Biochemist: How does a binder grip a surface made largely of small polar side chains, backbone groups and positive charges, where water competes for every hydrogen bond? That is the problem at this site on a DUF6998 domain-containing protein.

The target sequence is: MSDDLTSLTARQLLERIEDALRELLRRGIVRSRNAPLGDVAERIVWLARGGTLEPNSTKSHDVTTPSGDRIQVKARIMSGNGGKFSQFRSFEFTTAVFLTFDPKTLDIAYARELTSAEVTGNGSKSGWTNATTLTGGRVRGLGTDVTDEMRVAYARLDEVSSPLDDPA

The starting minibinder, 88 residues long, is: GEEKVVEGVLEGVLKFVEIDKEKGLKDGNYELSLVLIEDGELDTIAEKYIDKNSSDEEIKKKVRELIKLAEEYKKKNGENVELDVFAF

This is the structural model for those sequences.
Amino acid sequence: MSDDLTSLTARQLLERIEDALRELLRRGIVRSRNAPLGDVAERIVWLARGGTLEPNSTKSHDVTTPSGDRIQVKARIMSGNGGKFSQFRSFEFTTAVFLTFDPKTLDIAYARELTSAEVTGNGSKSGWTNATTLTGGRVRGLGTDVTDEMRVAYARLDEVSSPLDDPA
Amino acid sequence: GEEKVVEGVLEGVLKFVEIDKEKGLKDGNYELSLVLIEDGELDTIAEKYIDKNSSDEEIKKKVRELIKLAEEYKKKNGENVELDVFAF
């Protein structure tokens, strides 16, 4: 296997990262597969919608569109319908975009956009941590299908540009 | 205490079951999941099952069992690990 990473697409790079993370998980060195995927997913949504990609310290949302919509981004590599997205502890966002990724190819399998009301109205809740979450299977039937839009944005990650370039 | 956690989890489970009932979800089967939360990701580390015939007391017993498993997990893995229980 060549170590020349500069010729790989973002999808191919994510595929190699997932393979490495799966081995680290098997060894017990790490406990999670999703560390870089969340950042990539936020950039995908930012490319699709424009505006400002919020600092990681912003807890309420990840992307502010030019029209002022506040978008929370959730991402997960899915195997079947049972995968659980990270929890919401606040609802100060306009919409949440959920991106699911095929575990073998790291292509987007589907993406849905839910309003904050749809998240609160459909989510599983816990009074222990005052949190709300959803599975991939439940999200798949809710909100607006944004899969094609997000796939187009995903492919745009491979365009040669400055790391600080604005989205289209 | 532990009983406040059990009560808070139970309230969430029963609300979620009622949401499904109101929306006409018909199978009535649910996974009660003890999840580890790490970098915002939820991974199931233990689970119990309930269905449409489960009483509130049966559900509460299963929630209590999961909270007990959560405390054992913290003893083995550190008191700072973040855990929760959700119905799915």

Structural biologist: The binder's third strand hydrogen-bonds to target S124 and S126, while its helices help enclose target W128. Every structure and outcome here reflects how a prediction model sees the interface, and none is a laboratory measurement.

Biochemist: What does S33A/I67T do, in the binder's first strand and second helix?

Structural biologist: Computed binding goes down sharply. In the starting design, binder I67 rests against target W128, while binder S33 only grazes target K84. The mutant cannot be placed reliably. A smaller, more polar threonine probably covers the indole poorly, though the two replacements are not separated.

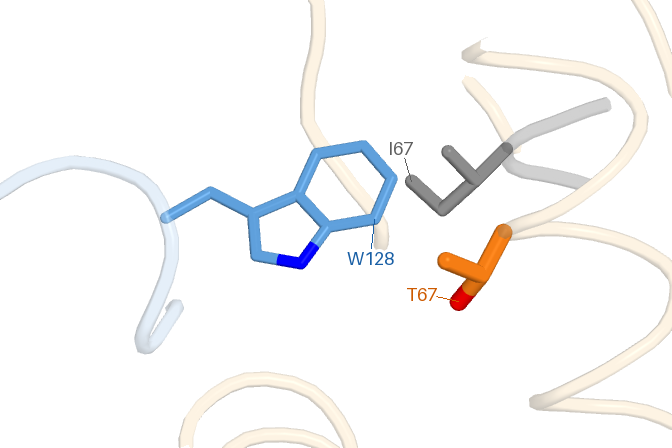
Binder I67T beside target W128, with the old side chain gray, the new one orange and target residues blue. The close-ups each come from a single predicted structure, whose polar contacts are dashed; the description keeps to bonds found in a majority of the models.

Biochemist: And I37K/L42E, in the first and second strands?

Structural biologist: It is far less likely to bind, by the model, and has no dependable pose. Binder I37 originally meets target Q87, and binder L42 lies across target K84, S86 and T133. Even polar residues offer carbon surfaces, and covering them with charged groups may cost too much in shed water.

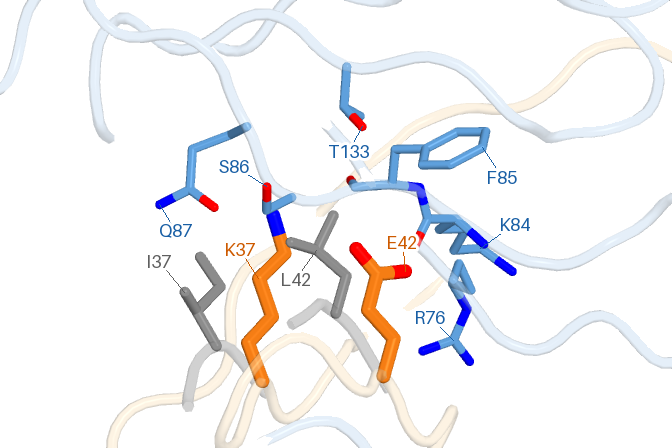
I37K/L42E overlaid on the earlier pose, near target K84, S86, Q87 and T133.

Biochemist: What about F16V/V85L, in the first helix and third strand?

Structural biologist: Computed binding goes down. Binder F16 covers target G123, S124 and R138, whereas valine hardly reaches that patch. Binder L85 keeps the old backbone hydrogen bond to target S126 and the contact with W128. Bonds to target G127 and S86 disappear elsewhere. I suspect the missing ring more than the leucine.

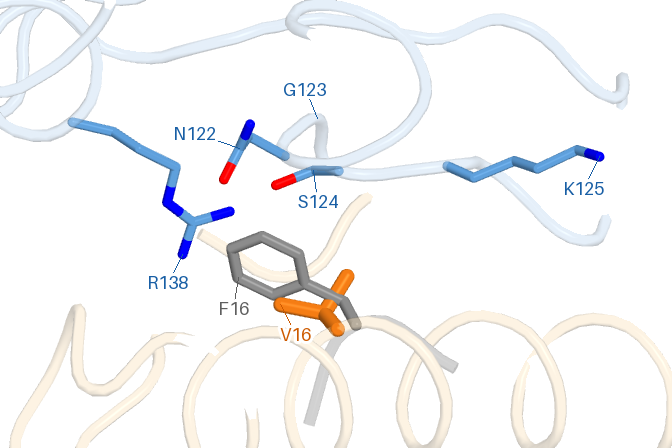
F16V with target G123, S124, K125 and R138.

Biochemist: How does I19R/E82M/F88E fare?

Structural biologist: Much worse in computed binding, leaving its position uncertain. Binder F88, ending the third strand, normally sits against target K84, T133 and T135, and binder loop residue E82 pairs with target R89. Binder I19, in the first helix, is peripheral. Losing either the ring or the salt bridge could matter.

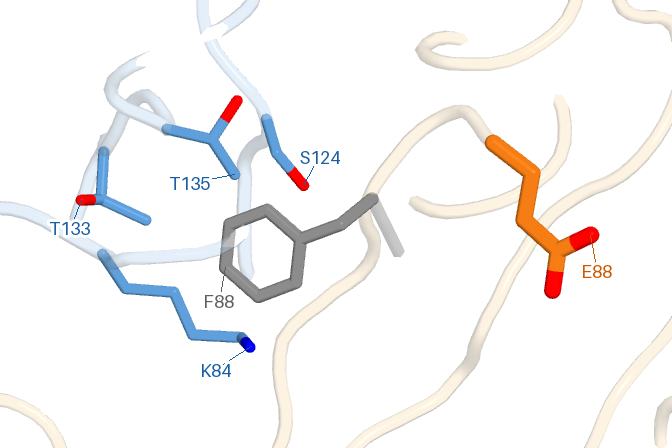
F88E superimposed on the earlier pose, with target K84, S124, T133 and T135.

Biochemist: What happens with G8I/L83V, in the first helix and third strand?

Structural biologist: Computed binding goes up greatly, making this the best design so far. Binder position 8 trades a backbone hydrogen bond with target G127 for packing against it, while binder V83 retreats from target W128. Binder K15 gains a bond to the backbone of target G123, and binder G40 switches its bond from target S86 to Q87, although binder V9 and F16 lose some packing. Isoleucine plausibly fills space and steadies the helix better than glycine, but neither replacement is isolated. Both carry forward.

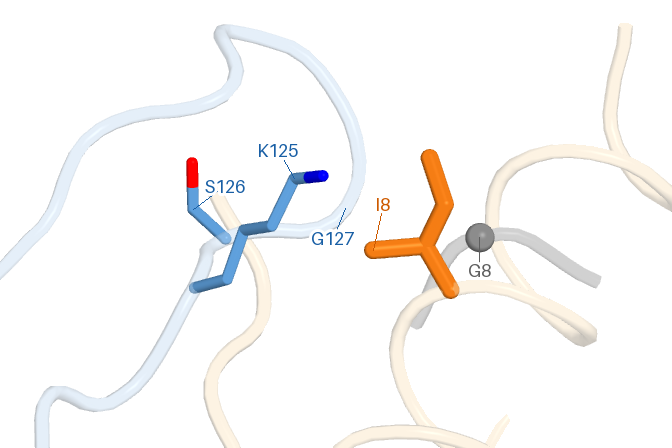
G8I near target K125, S126 and G127, with the old binder laid onto the new pose.

Biochemist: On that background, what does I37T/F86R do?

Structural biologist: The model finds it much less likely to bind and settles on no clear arrangement. Binder F86, in the third strand, spans target S124, K125, S126, A131 and T133. Arginine probably suits this patch less well, especially beside a lysine. Binder T37 may also cover target Q87 less well than isoleucine.

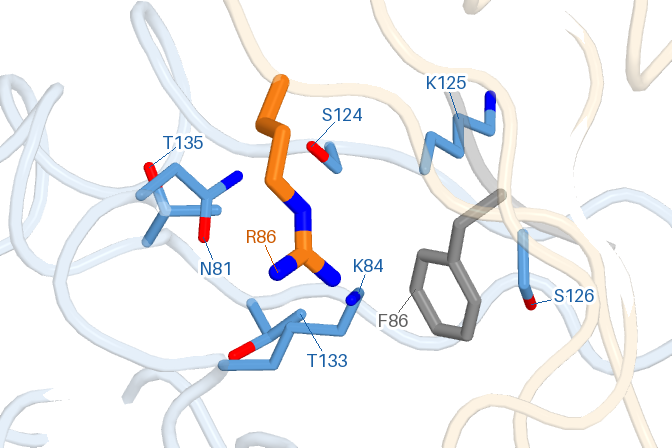
F86R placed on the earlier pose, with target S124, K125, S126 and T133.

Biochemist: And E82Q/F88W?

Structural biologist: Computed binding falls. Binder position 82 is marginal here with either side chain. Binder W88 keeps the phenylalanine's contacts and adds target L134, but binder F86 loses target T133. The larger ring may disturb its neighbor, so an added contact need not help.

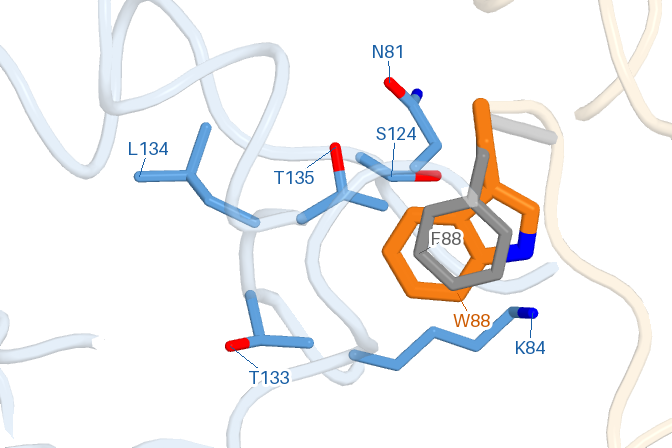
F88W among target K84, S124, T133, L134 and T135.

Biochemist: What of E41S/I67R, in the second strand and second helix?

Structural biologist: There is a large drop in computed binding. Binder position 41 stays at the fringe, and binder R67 still touches target W128. Binder L42 gains target T133, but binder D84 loses its bonds to the backbone of target G127 and W128, and binder G40 its bond to target Q87. A charge beside the indole may unsettle that loop.

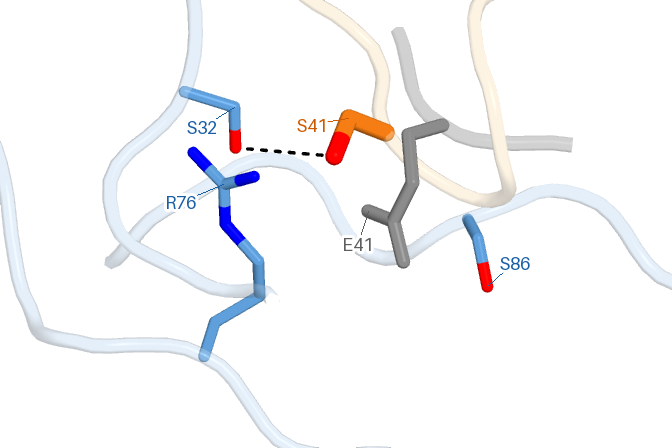
E41S with target S32, R76 and S86.

Biochemist: How about V5H/F86S?

Structural biologist: Binding becomes far less likely, by the model, and no trustworthy complex emerges. Binder V5, in the first helix, ordinarily leans on target G127 and W128. Histidine is more polar, and serine at binder 86 is too short to span the target strands as phenylalanine does. Either could be responsible.

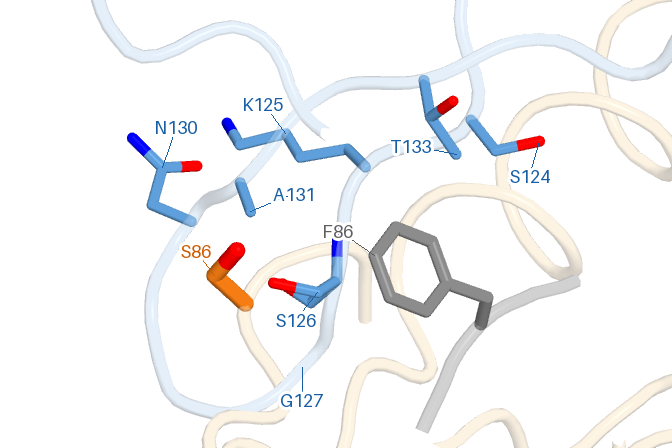
F86S overlaid on the earlier pose, near target S124, K125, S126, A131 and T133.

Biochemist: What does E31F/L42V/D84E give, with one replacement in each strand?

Structural biologist: Computed binding goes down steeply, with the pose unresolved. Binder D84 hydrogen-bonds to target S126 and T129 and to the backbone of G127, W128 and T129. Glutamate keeps the charge but may overshoot this loop. The mutant also removes binder E31, the salt-bridge partner of target K84, and shortens binder L42 beside that lysine.

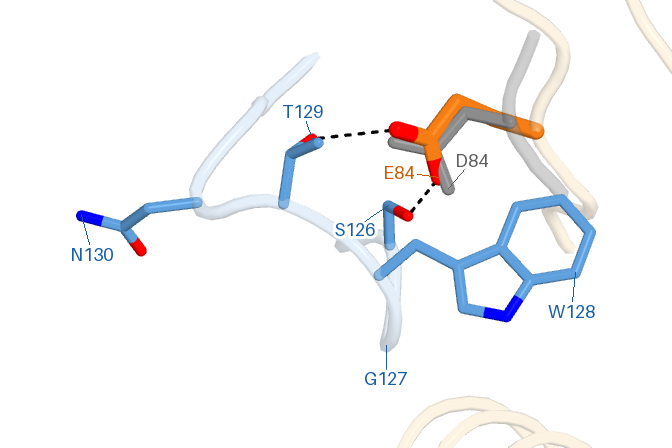
D84E at target S126, G127, W128 and T129.

Biochemist: And the first-helix pair K15F/F16L?

Structural biologist: It is much less likely to bind, by the model, which cannot dock it with confidence. Phenylalanine lacks the amine that binder K15 offers the backbone of target G123. Leucine lacks the flat face that binder F16 presents to target S124 and R138. Both losses may contribute.

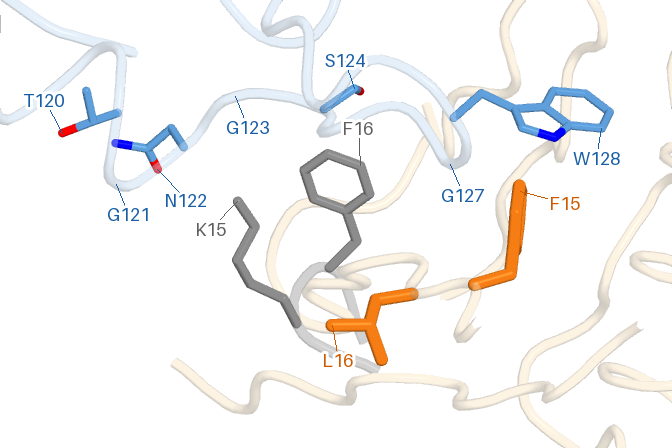
K15F/F16L superimposed on the earlier pose, with target G121, N122, G123 and S124.

Biochemist: What about E31D/D84V?

Structural biologist: Computed binding drops heavily, and the placement is unreliable. Valine's side chain cannot make the hydrogen bonds of binder D84 to the target loop, while the shorter acid at binder 31 may struggle to reach target K84.

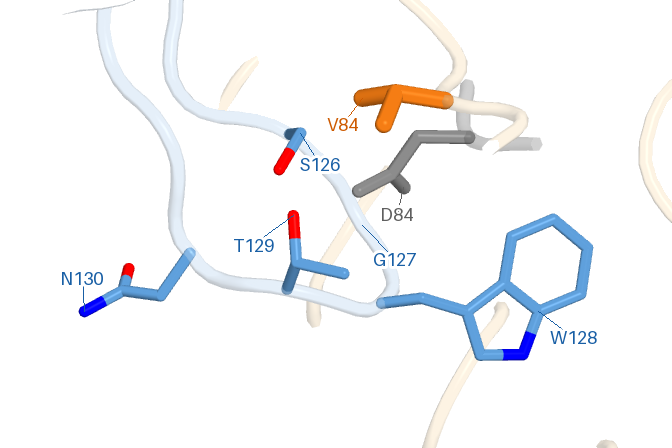
D84V placed on the earlier pose, beside target S126, G127, W128 and T129.

Biochemist: How does K15R/A87T/F88L compare?

Structural biologist: It falls far below the best design so far in computed binding, without a convincing pose. Leucine may cover target K84, S124, T133 and T135 less fully than binder F88. Threonine adds bulk where the backbone of binder A87 bonds to target S124, and arginine reshapes the donor facing target G123. I cannot apportion the effect.

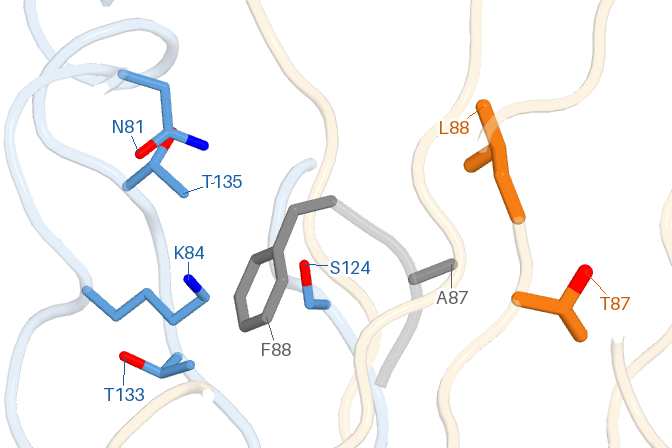
A87T/F88L overlaid on the earlier pose, with target K84, S124, T133 and T135.

Biochemist: What happens with I50V/V85L/F86Y?

Structural biologist: Computed binding goes up, and all three replacements join the best design so far. Binder Y86 keeps most of the ring's contacts, loses target A131 and adds a hydrogen bond to target Q87. Binder L85, like valine, touches target W128 and pairs its backbone with target G127. Binder position 50, in the second strand, makes no consistent contact either way. The new hydroxyl is a plausible cause, though it is not tested alone.

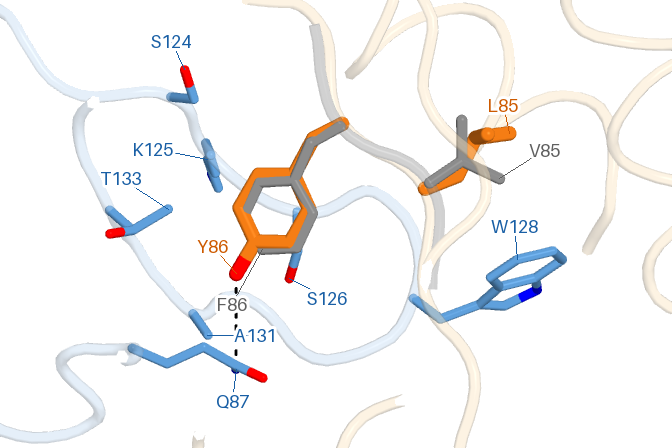
V85L/F86Y with target Q87, S124, K125, S126, W128 and T133.

Biochemist: From there, what does D84Y/L85I do?

Structural biologist: Computed binding goes down a long way. Binder Y84 still touches target W128 and T129, but the aspartate's hydrogen bonds vanish. Binder I85 keeps target W128 yet loses its backbone bond to G127, and binder F16 leaves target S124. Packing apparently cannot substitute for this polar network.

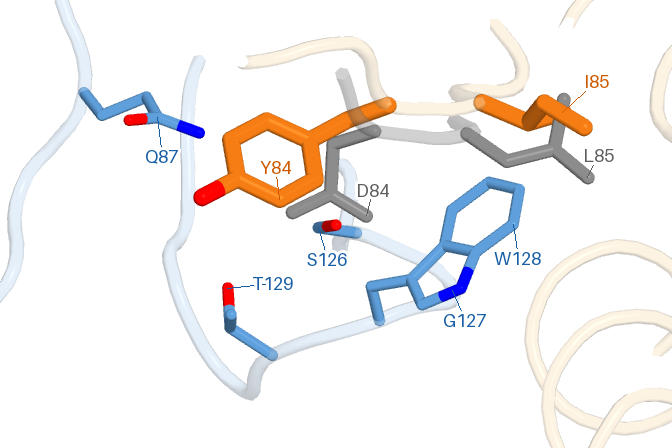
D84Y/L85I beside target S126, G127, W128 and T129.

Biochemist: Which design ranks highest overall?

Structural biologist: The one carrying G8I/I50V/L83V/V85L/F86Y. By the model, it is far more likely to bind than the start, and its interface is confidently predicted.

Its sequence is: GEEKVVEIVLEGVLKFVEIDKEKGLKDGNYELSLVLIEDGELDTIAEKYVDKNSSDEEIKKKVRELIKLAEEYKKKNGENVEVDLYAF

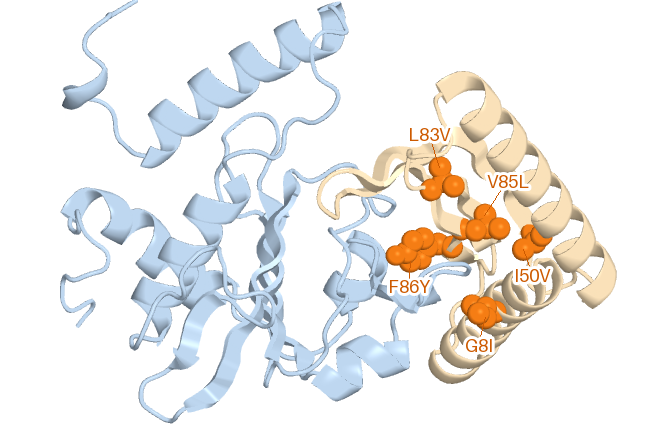
The whole final complex, with the target pale blue, the binder pale orange and side chains that differ from the start as orange spheres.

Biochemist: So what does this target want from a binder?

Structural biologist: The predictions favor a binder strand that bonds through its backbone at 85 and 87, with a short aspartate at 84 engaging target S126 through T129. They favor nonpolar binder residues at 5, 8, 67 and 85 around target G127 and W128, and at 37 and 42 against target Q87 and K84. Binder rings F16, Y86 and F88 cover the target strands, while binder K15 bonds to target backbone and binder acids such as D20 and E31 meet positive charges.

Since the replacements come in groups, these preferences remain inferences. The predictions argue against charging the nonpolar contacts, shrinking the rings, enlarging binder F88 to tryptophan, or replacing binder D84, even with glutamate.